# Reading a nanobody interface on proteasome assembly chaperone 4

The starting design was a 123-residue nanobody whose three binding loops, CDR1 to CDR3, sat against a largely helical face of proteasome assembly chaperone 4 from Torulaspora. All structures and binding outcomes here were computed, not measured.

Target sequence: MSTRTVSHTVSSPVSSPIELIATLPTDPQSRKIPITVILGFKTVEDEEPMSLASYHYAIPYRDTDQVVSTPLLDTNNDWIRDITRQVATIMCKKFHKPCYVGWSNALGQHTTPDQLFVVKNCIEFINDQLNK

Starting nanobody: QVQLVESGGGLVQAGGSLRLSCAASGRTFSRYSMAWFRQAPGKEREFVAAVDVFDDTDYADSVKGRFTISRDNAKNTVFLQMNSLKPEDTAVYYCAAGSLDVTDYREENMDYWGQGTQVTVSS

Predicted starting complex, target first:
């Protein structure tokens, strides 16, 4: 298989846990196969159907460290828009691969954690997975 | 929202060293990518060095191996250690802060700027 799918839960002392589902190239040297990540707060129970609130695409620009990115599904929720863009952009720069990142639910009654905390946990998890 | 104040500039002989500091106000310093830029007389402001929120660094080719950027989040300070200084390093050095996801360190992508500190390298 050219890809594999993994999941992870990011636990925070100040918010609902964040679920992360990632599809990764099995060859960590691949430049064509994207990293795809869907994030969202853990739902309590059975629940609402999952829907994307935001979806962002980022690619490396030619031979540079630059990243070009664009929303594929936009949102007027600043926190969701910003976290989705930040994870996509930073993943793309650090792993040098096309990246798709989505946020899978509205914030609802969830307390939002610090954006840096979310970004660091996502990047660390993906890095660990790519180095397996 | 964030104020940046540079210090440590001055006059130094070629081959010498200086250490620039940039103090930032605010508890959210750790969320910013930090960078140094410089502007020589009659030239455009150019990128010198950057350190992101993961402590990964990037340098302009003209300073690689001579300059080192670092950050101390406990002190809300970013540093630029400048060694083996050359007369062409003479410039006003500016500290800048940008969003944690800045990947292209250009002037227009940075959100906050310091007032600058003069570095003069005599031959």
């Amino acid at each position: 298989m050219s890809t594999r799918t993994v999941s992870h839960t990011v636990s925070s002392p100040v918010s609902s846990p964040i679920e992360l589902i990632a599809t990764l190239p099995t060859d960590p040297q691949s430049r064509k196969i994207p990293i795809t990540v869907i994030l969202g707060f853990k739902t309590v129970e059975d629940e609402e159907p999952m829907s994307l609130a935001s979806y962002h695409y980022a690619i490396p620009y030619r031979d540079t460290d630059q990243v070009v990115s664009t929303p594929l599904l936009d949102t007027n929720n600043d926190w969701i828009r910003d976290i989705t863009r930040q994870v996509a952009t930073i993943m793309c720069k650090k792993f040098h691969k096309p990246c798709y990142v989505g946020w899978s639910n509205a914030l609802g009654q969830h307390t939002t954690p610090d954006q840096l905390f979310v970004v660091k946990n996502c990047i660390e998890f993906i890095n660990d997975q790519l180095n397996k | 929202q964030v104020q940046l104040v540079e210090s440590g500039g001055g006059l130094v002989q070629a081959g010498g060293s200086l250490r620039l500091s940039c103090a930032a106000s605010g508890r959210t310093f750790s969320r910013y990518s930090m960078a140094w830029f410089r502007q020589a007389p009659g030239k455009e402001r150019e990128f010198v060095a950057a350190v992101d929120v993961f402590d990964d660094t990037d340098y302009a080719d003209s300073v690689k191996g001579r300059f080192t950027i670092s950050r101390d989040n406990a002190k809300n300070t970013v540093f630029l250690q400048m060694n083996s200084l050359k007369p062409e390093d003479t410039a006003v050095y500016y500290c800048a802060a940008g969003s944690l996801d800045v990947t292209d360190y250009r002037e227009e992508n940075m959100d906050y700027w310091g007032q600058g500190t003069q570095v003069t390298v005599s031959s």

Numbering runs sequentially along each chain and follows no antibody scheme.

In CDR2, binder Val53 rested on target Leu116, and binder Phe54 lay among target Ile90, Lys94, Val119, Lys120 and Ile123. In CDR3, binder Leu100 met target Gln86 and Ile90. Salt bridges surrounded this packing, linking binder Arg31 to target Asp114, binder Asp52 and Asp56 to target Lys94, and binder Asp101 to target Arg85. Each candidate carried mutations in the nanobody and was compared with the running best, initially this design.

## The CDR2 and CDR3 contacts

Carrying Asp104Thr, the binder was predicted to bind like the running best. The CDR3 aspartate had touched target Gln66 and hydrogen-bonded to it. Threonine kept the contact without the bond, suggesting that the bond contributed little. The mutation was not kept.

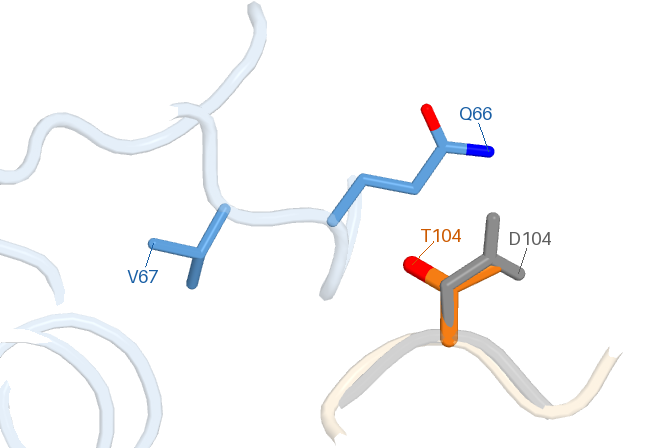
Asp104Thr near target Gln66 and Val67, with the old side chain gray, the new one orange and target residues blue. Only one of the repeated predictions is pictured each time, with dashes for its possible hydrogen bonds; the discussion ignores those that don't recur across predictions.

The predicted effect of Asp52Asn+Leu100Val was weaker binding. Neutral asparagine gave up the CDR2 salt bridge to target Lys94, while the shorter valine still reached target Gln86 and Ile90. Nearby, binder Val53 lost its backbone hydrogen bond to target Lys120, although binder Asp58 gained a salt bridge to target Lys93. Either mutation could have been responsible, and both were dropped.

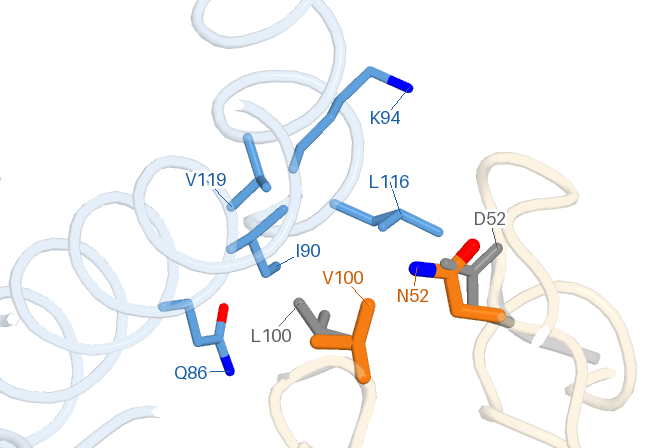
Asp52Asn+Leu100Val with target Gln86, Ile90, Lys94, Leu116 and Val119.

For Asp58Glu+Ser99Ala, the computed verdict was an improved binder. In CDR2, Asp58 had sat near the like charge of target Asp65; glutamate, one carbon longer, formed a salt bridge with target Lys93. In CDR3, Ser99 had only grazed target Arg85 and Gln86, and alanine made no lasting contact. Binder Thr103 also gained a backbone hydrogen bond to target Lys93. Engaging that lysine plausibly helped, though neither mutation was tested alone. The pair became the running best.

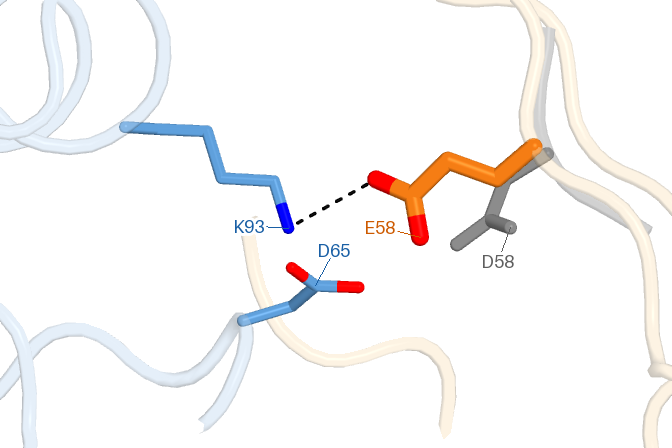
Asp58Glu with target Asp65 and Lys93.

Introduced into the running best, Leu100Phe produced a predicted gain in binding. Leucine in this design had touched target Gln86 and Val119, whereas the aromatic ring also reached Ile90, Gln115 and Leu116. Covering more of this largely nonpolar patch apparently outweighed losing the salt bridge from binder Asp52 and the backbone hydrogen bond from binder Val53. The mutation was carried forward.

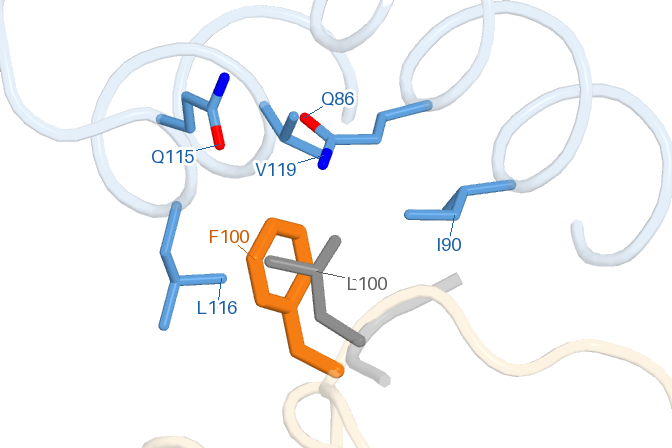
Leu100Phe with target Gln86, Ile90, Gln115, Leu116 and Val119.

## Side chains facing the target's helices

When Phe54Leu was assessed, the modelled binder performed like the running best. Phenylalanine had lain against target Ile90, Lys120 and Ile123, and leucine retained only Ile123. The reduced contact had no evident cost, suggesting that this CDR2 position did not require a ring. Phenylalanine stayed.

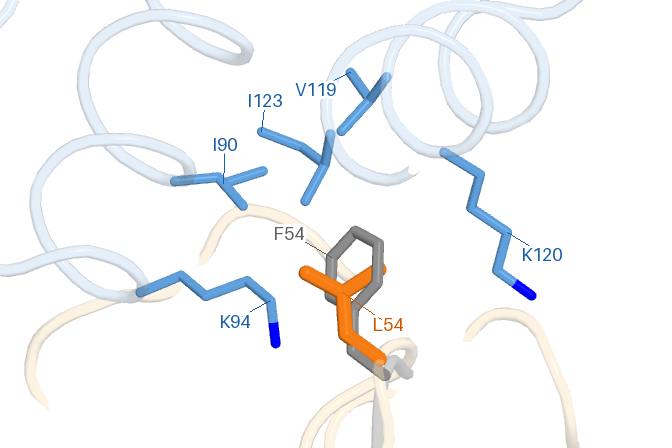
Phe54Leu with target Ile90, Lys94, Val119, Lys120 and Ile123.

With Thr103Ile, the binder was expected to bind about as well as the running best. Isoleucine preserved threonine's contacts with target Thr89 and Lys93, including the backbone hydrogen bond, and added target Val67. The extra nonpolar contact brought no clear benefit, so threonine remained.

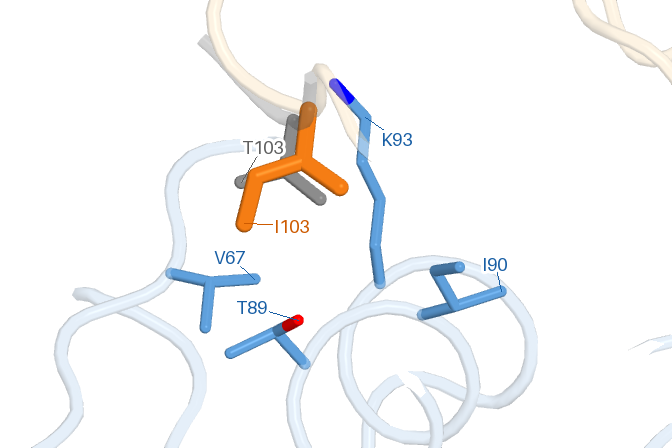
Thr103Ile with target Val67, Thr89, Ile90 and Lys93.

The predicted effect of Val53Gln+Asp104Thr was far weaker binding. Binder Val53 had leaned on target Lys120, while binder Asp104 only brushed target Gln66. The candidate could not be placed reliably on the target, so its contacts were unknown. Because Asp104Thr had been tolerated in the starting design, suspicion fell on the longer, polar glutamine. Neither mutation was retained.

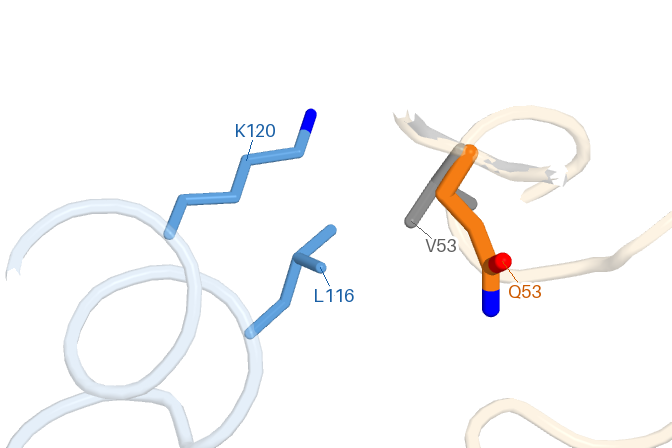
Val53Gln with target Leu116 and Lys120.

Added to the running best, Phe100Trp+Thr103Tyr produced a large loss in computed binding. Tryptophan touched the same target residues as phenylalanine. Tyrosine met target Val67 and Thr89 but lost both the packing and the backbone hydrogen bond with target Lys93. That loss, or the bulk of either new ring, may have been the cause. The pair was discarded.

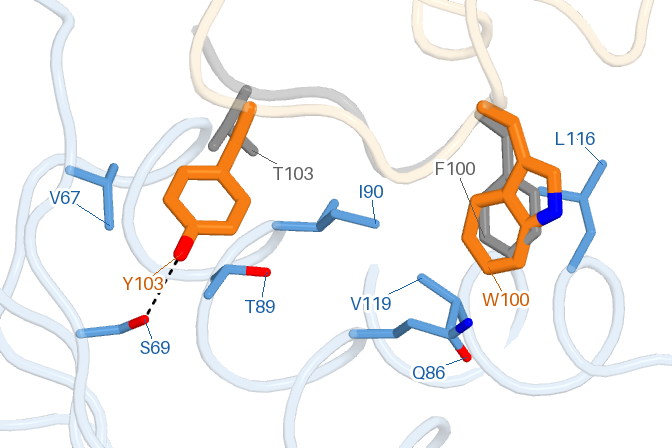
Phe100Trp+Thr103Tyr with target residues including Val67, Gln86, Thr89, Ile90 and Leu116.

For Phe100Met, the predicted verdict was an impaired binder. Methionine kept most of the ring's partners but missed target Gln115, and binder Asp101 lost a hydrogen bond to target Gln86. Binder Asp52 and Val53 recovered their earlier polar bonds, evidently without compensating. A flexible chain seemed to suit this patch less than the flat phenyl ring, which stayed.

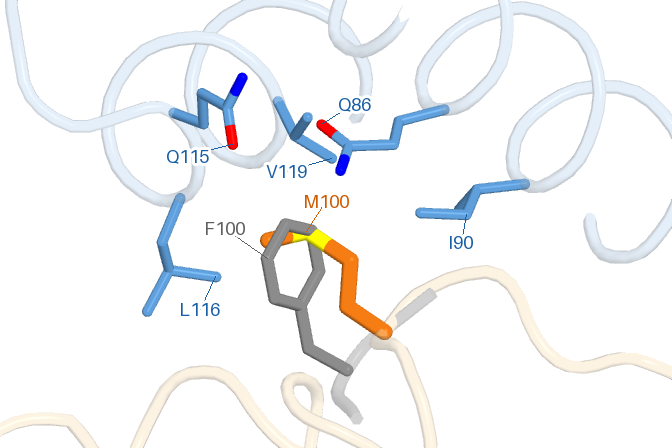
Phe100Met with target Gln86, Ile90, Gln115, Leu116 and Val119.

On assessment, Phe54Trp was predicted to perform like the running best. The larger ring added contacts with target Lys94 and Val119, and binder Asp52 regained its salt bridge to that lysine. As with leucine here, the extent of contact did not track the outcome. The running best was unchanged.

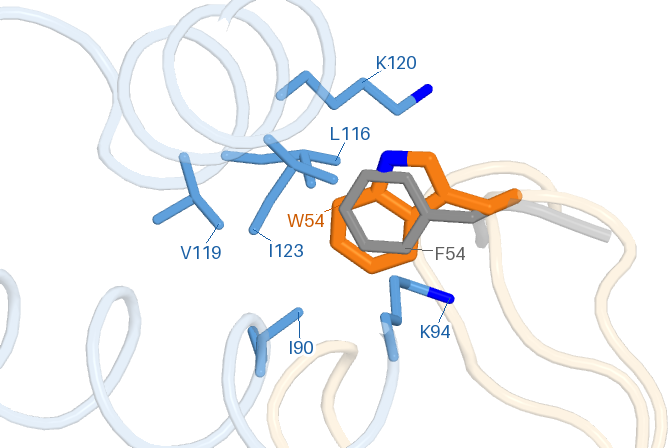
Phe54Trp with target Ile90, Lys94, Leu116, Val119, Lys120 and Ile123.

## The CDR1 contact

Carrying Arg31Leu, the binder was predicted to bind worse than the running best. Arginine had formed a salt bridge with Asp114, in a target loop, and rested on target Leu116. The shorter, uncharged leucine lost the bridge and only skimmed Leu116. Both charge and reach probably mattered, and arginine was retained.

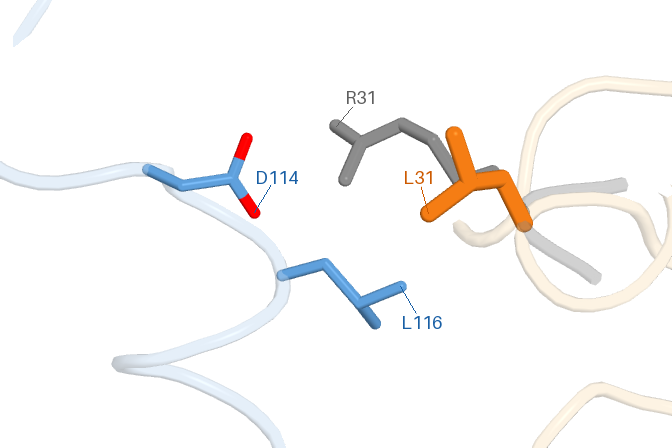
Arg31Leu with target Asp114 and Leu116.

## Around target Ile90 and Lys93

The expected effect of Phe100Val+Asp104Glu was much weaker binding. Valine held on to target Gln86 and Ile90 but no longer reached Gln115, Leu116 or Val119. Glutamate turned a glancing contact with target Gln66 into packing and a hydrogen bond. The smaller footprint at binder position 100 was the more plausible cause, and the pair was set aside.

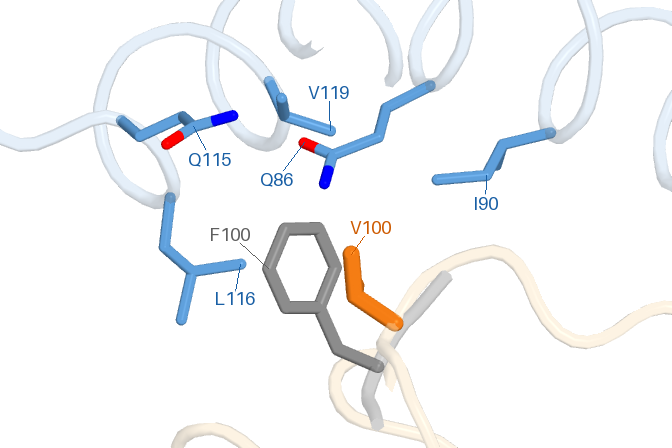
Phe100Val with target Gln86, Ile90, Gln115, Leu116 and Val119.

The computed verdict on Val53Met+Phe100Met was a severely impaired binder. Binder Met53 extended beyond target Lys120 to Leu116 and Val119, while binder Met100 again missed target Gln115. Since Phe100Met alone had cost less, Val53Met probably added harm, perhaps because the methionines competed for the same surface. Neither was adopted.

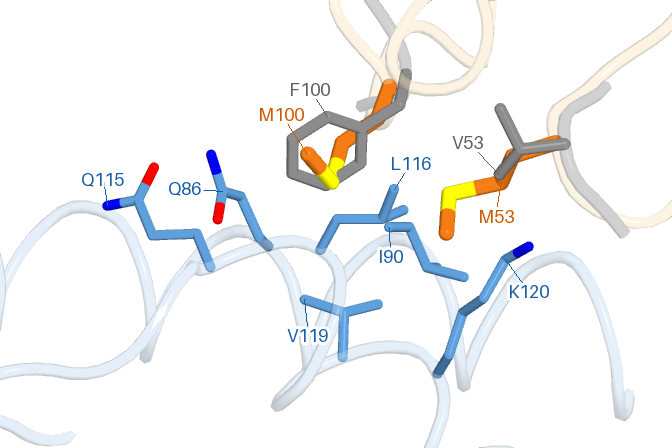
Val53Met+Phe100Met with target Gln86, Ile90, Gln115, Leu116, Val119 and Lys120.

Introduced into the running best, Phe54Pro produced a steep predicted loss in binding. Phenylalanine had contacted target Ile90, Lys120 and Ile123, but no trustworthy arrangement emerged for this candidate. Proline restricts the backbone and lacks an amide hydrogen, so it may have distorted CDR2 in a way that leucine and tryptophan did not. It was rejected.

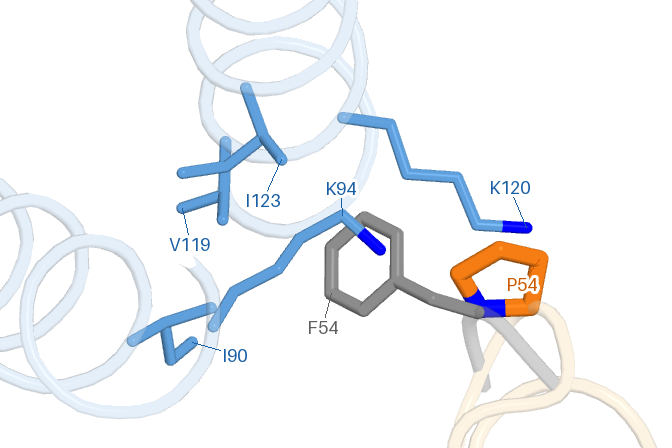
Phe54Pro, laid onto the earlier design's pose, with target Ile90, Lys94, Val119, Lys120 and Ile123.

When Gly98Ala+Phe100Ile was assessed, the modelled binder fell far short of the running best. Neither glycine nor alanine at CDR3 position 98 touched the target consistently. Isoleucine missed target Gln115, and binder Asp101 lost its hydrogen bond to target Gln86. The branched chain may have replaced the ring poorly, or alanine may have strained the loop. Both mutations were left out.

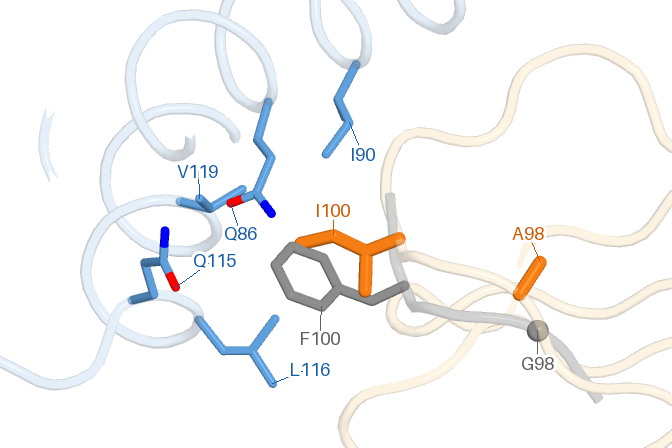
Gly98Ala+Phe100Ile with target Gln86, Ile90, Gln115, Leu116 and Val119.

Carrying Glu58Arg+Thr103Ile, the binder was expected to bind like the running best. Glutamate had paired with target Lys93 while still lying near the like charge of target Asp65. Arginine instead paired with that aspartate and hydrogen-bonded to the lysine's backbone. Isoleucine added target Val67 and Ile90 but lost threonine's backbone hydrogen bond, while binder Asp52 and Tyr105 formed new polar links to target Lys93. One network seemed to substitute for another, and the running best stood.

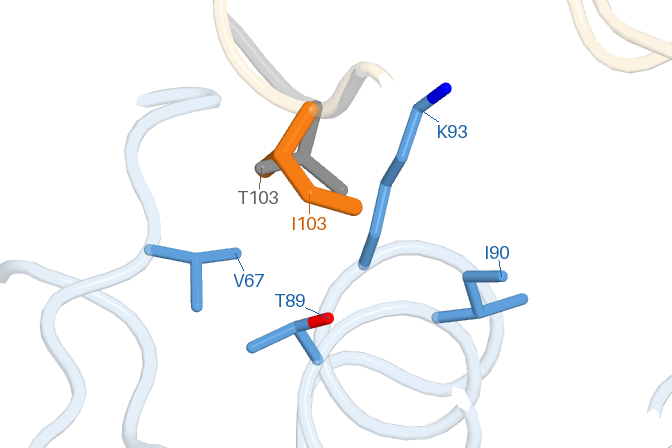
Thr103Ile with target Val67, Thr89, Ile90 and Lys93.

## The interface as a whole

The best design overall was Asp58Glu+Ser99Ala+Leu100Phe. It was predicted to bind far better than the starting nanobody, and its interface was modelled with confidence.

Final nanobody: QVQLVESGGGLVQAGGSLRLSCAASGRTFSRYSMAWFRQAPGKEREFVAAVDVFDDTEYADSVKGRFTISRDNAKNTVFLQMNSLKPEDTAVYYCAAGAFDVTDYREENMDYWGQGTQVTVSS

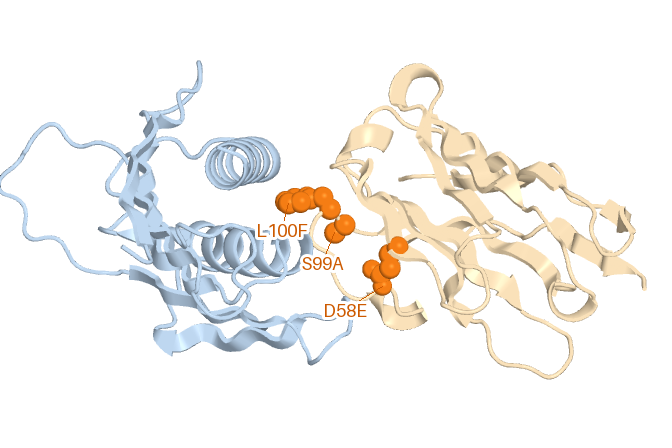
The final complex, with the target pale blue, the binder pale orange and the side chains of Asp58Glu+Ser99Ala+Leu100Phe as orange spheres.

The predictions favored phenylalanine at binder position 100, spanning target Gln86, Ile90, Gln115, Leu116 and Val119. Beside it, they supported a compact valine at binder position 53 and a sizeable hydrophobic residue at 54, where leucine, phenylalanine and tryptophan served about equally.

Around that core, the favored design matched charges: binder Arg31 with target Asp114, binder Asp56 with target Lys94, binder Glu58 with target Lys93, and binder Asp101 with target Arg85, although the two binder aspartates were never varied. Binder position 58 also accepted arginine alongside Thr103Ile, position 103 took threonine or isoleucine, and position 104 seemed to contribute little.

The predictions argued against replacing binder Phe100 with an aliphatic side chain, exchanging Arg31 for leucine, or putting proline at 54. Longer residues at 53, and tryptophan at 100 with tyrosine at 103, also looked worth avoiding, though that evidence came only from paired mutations.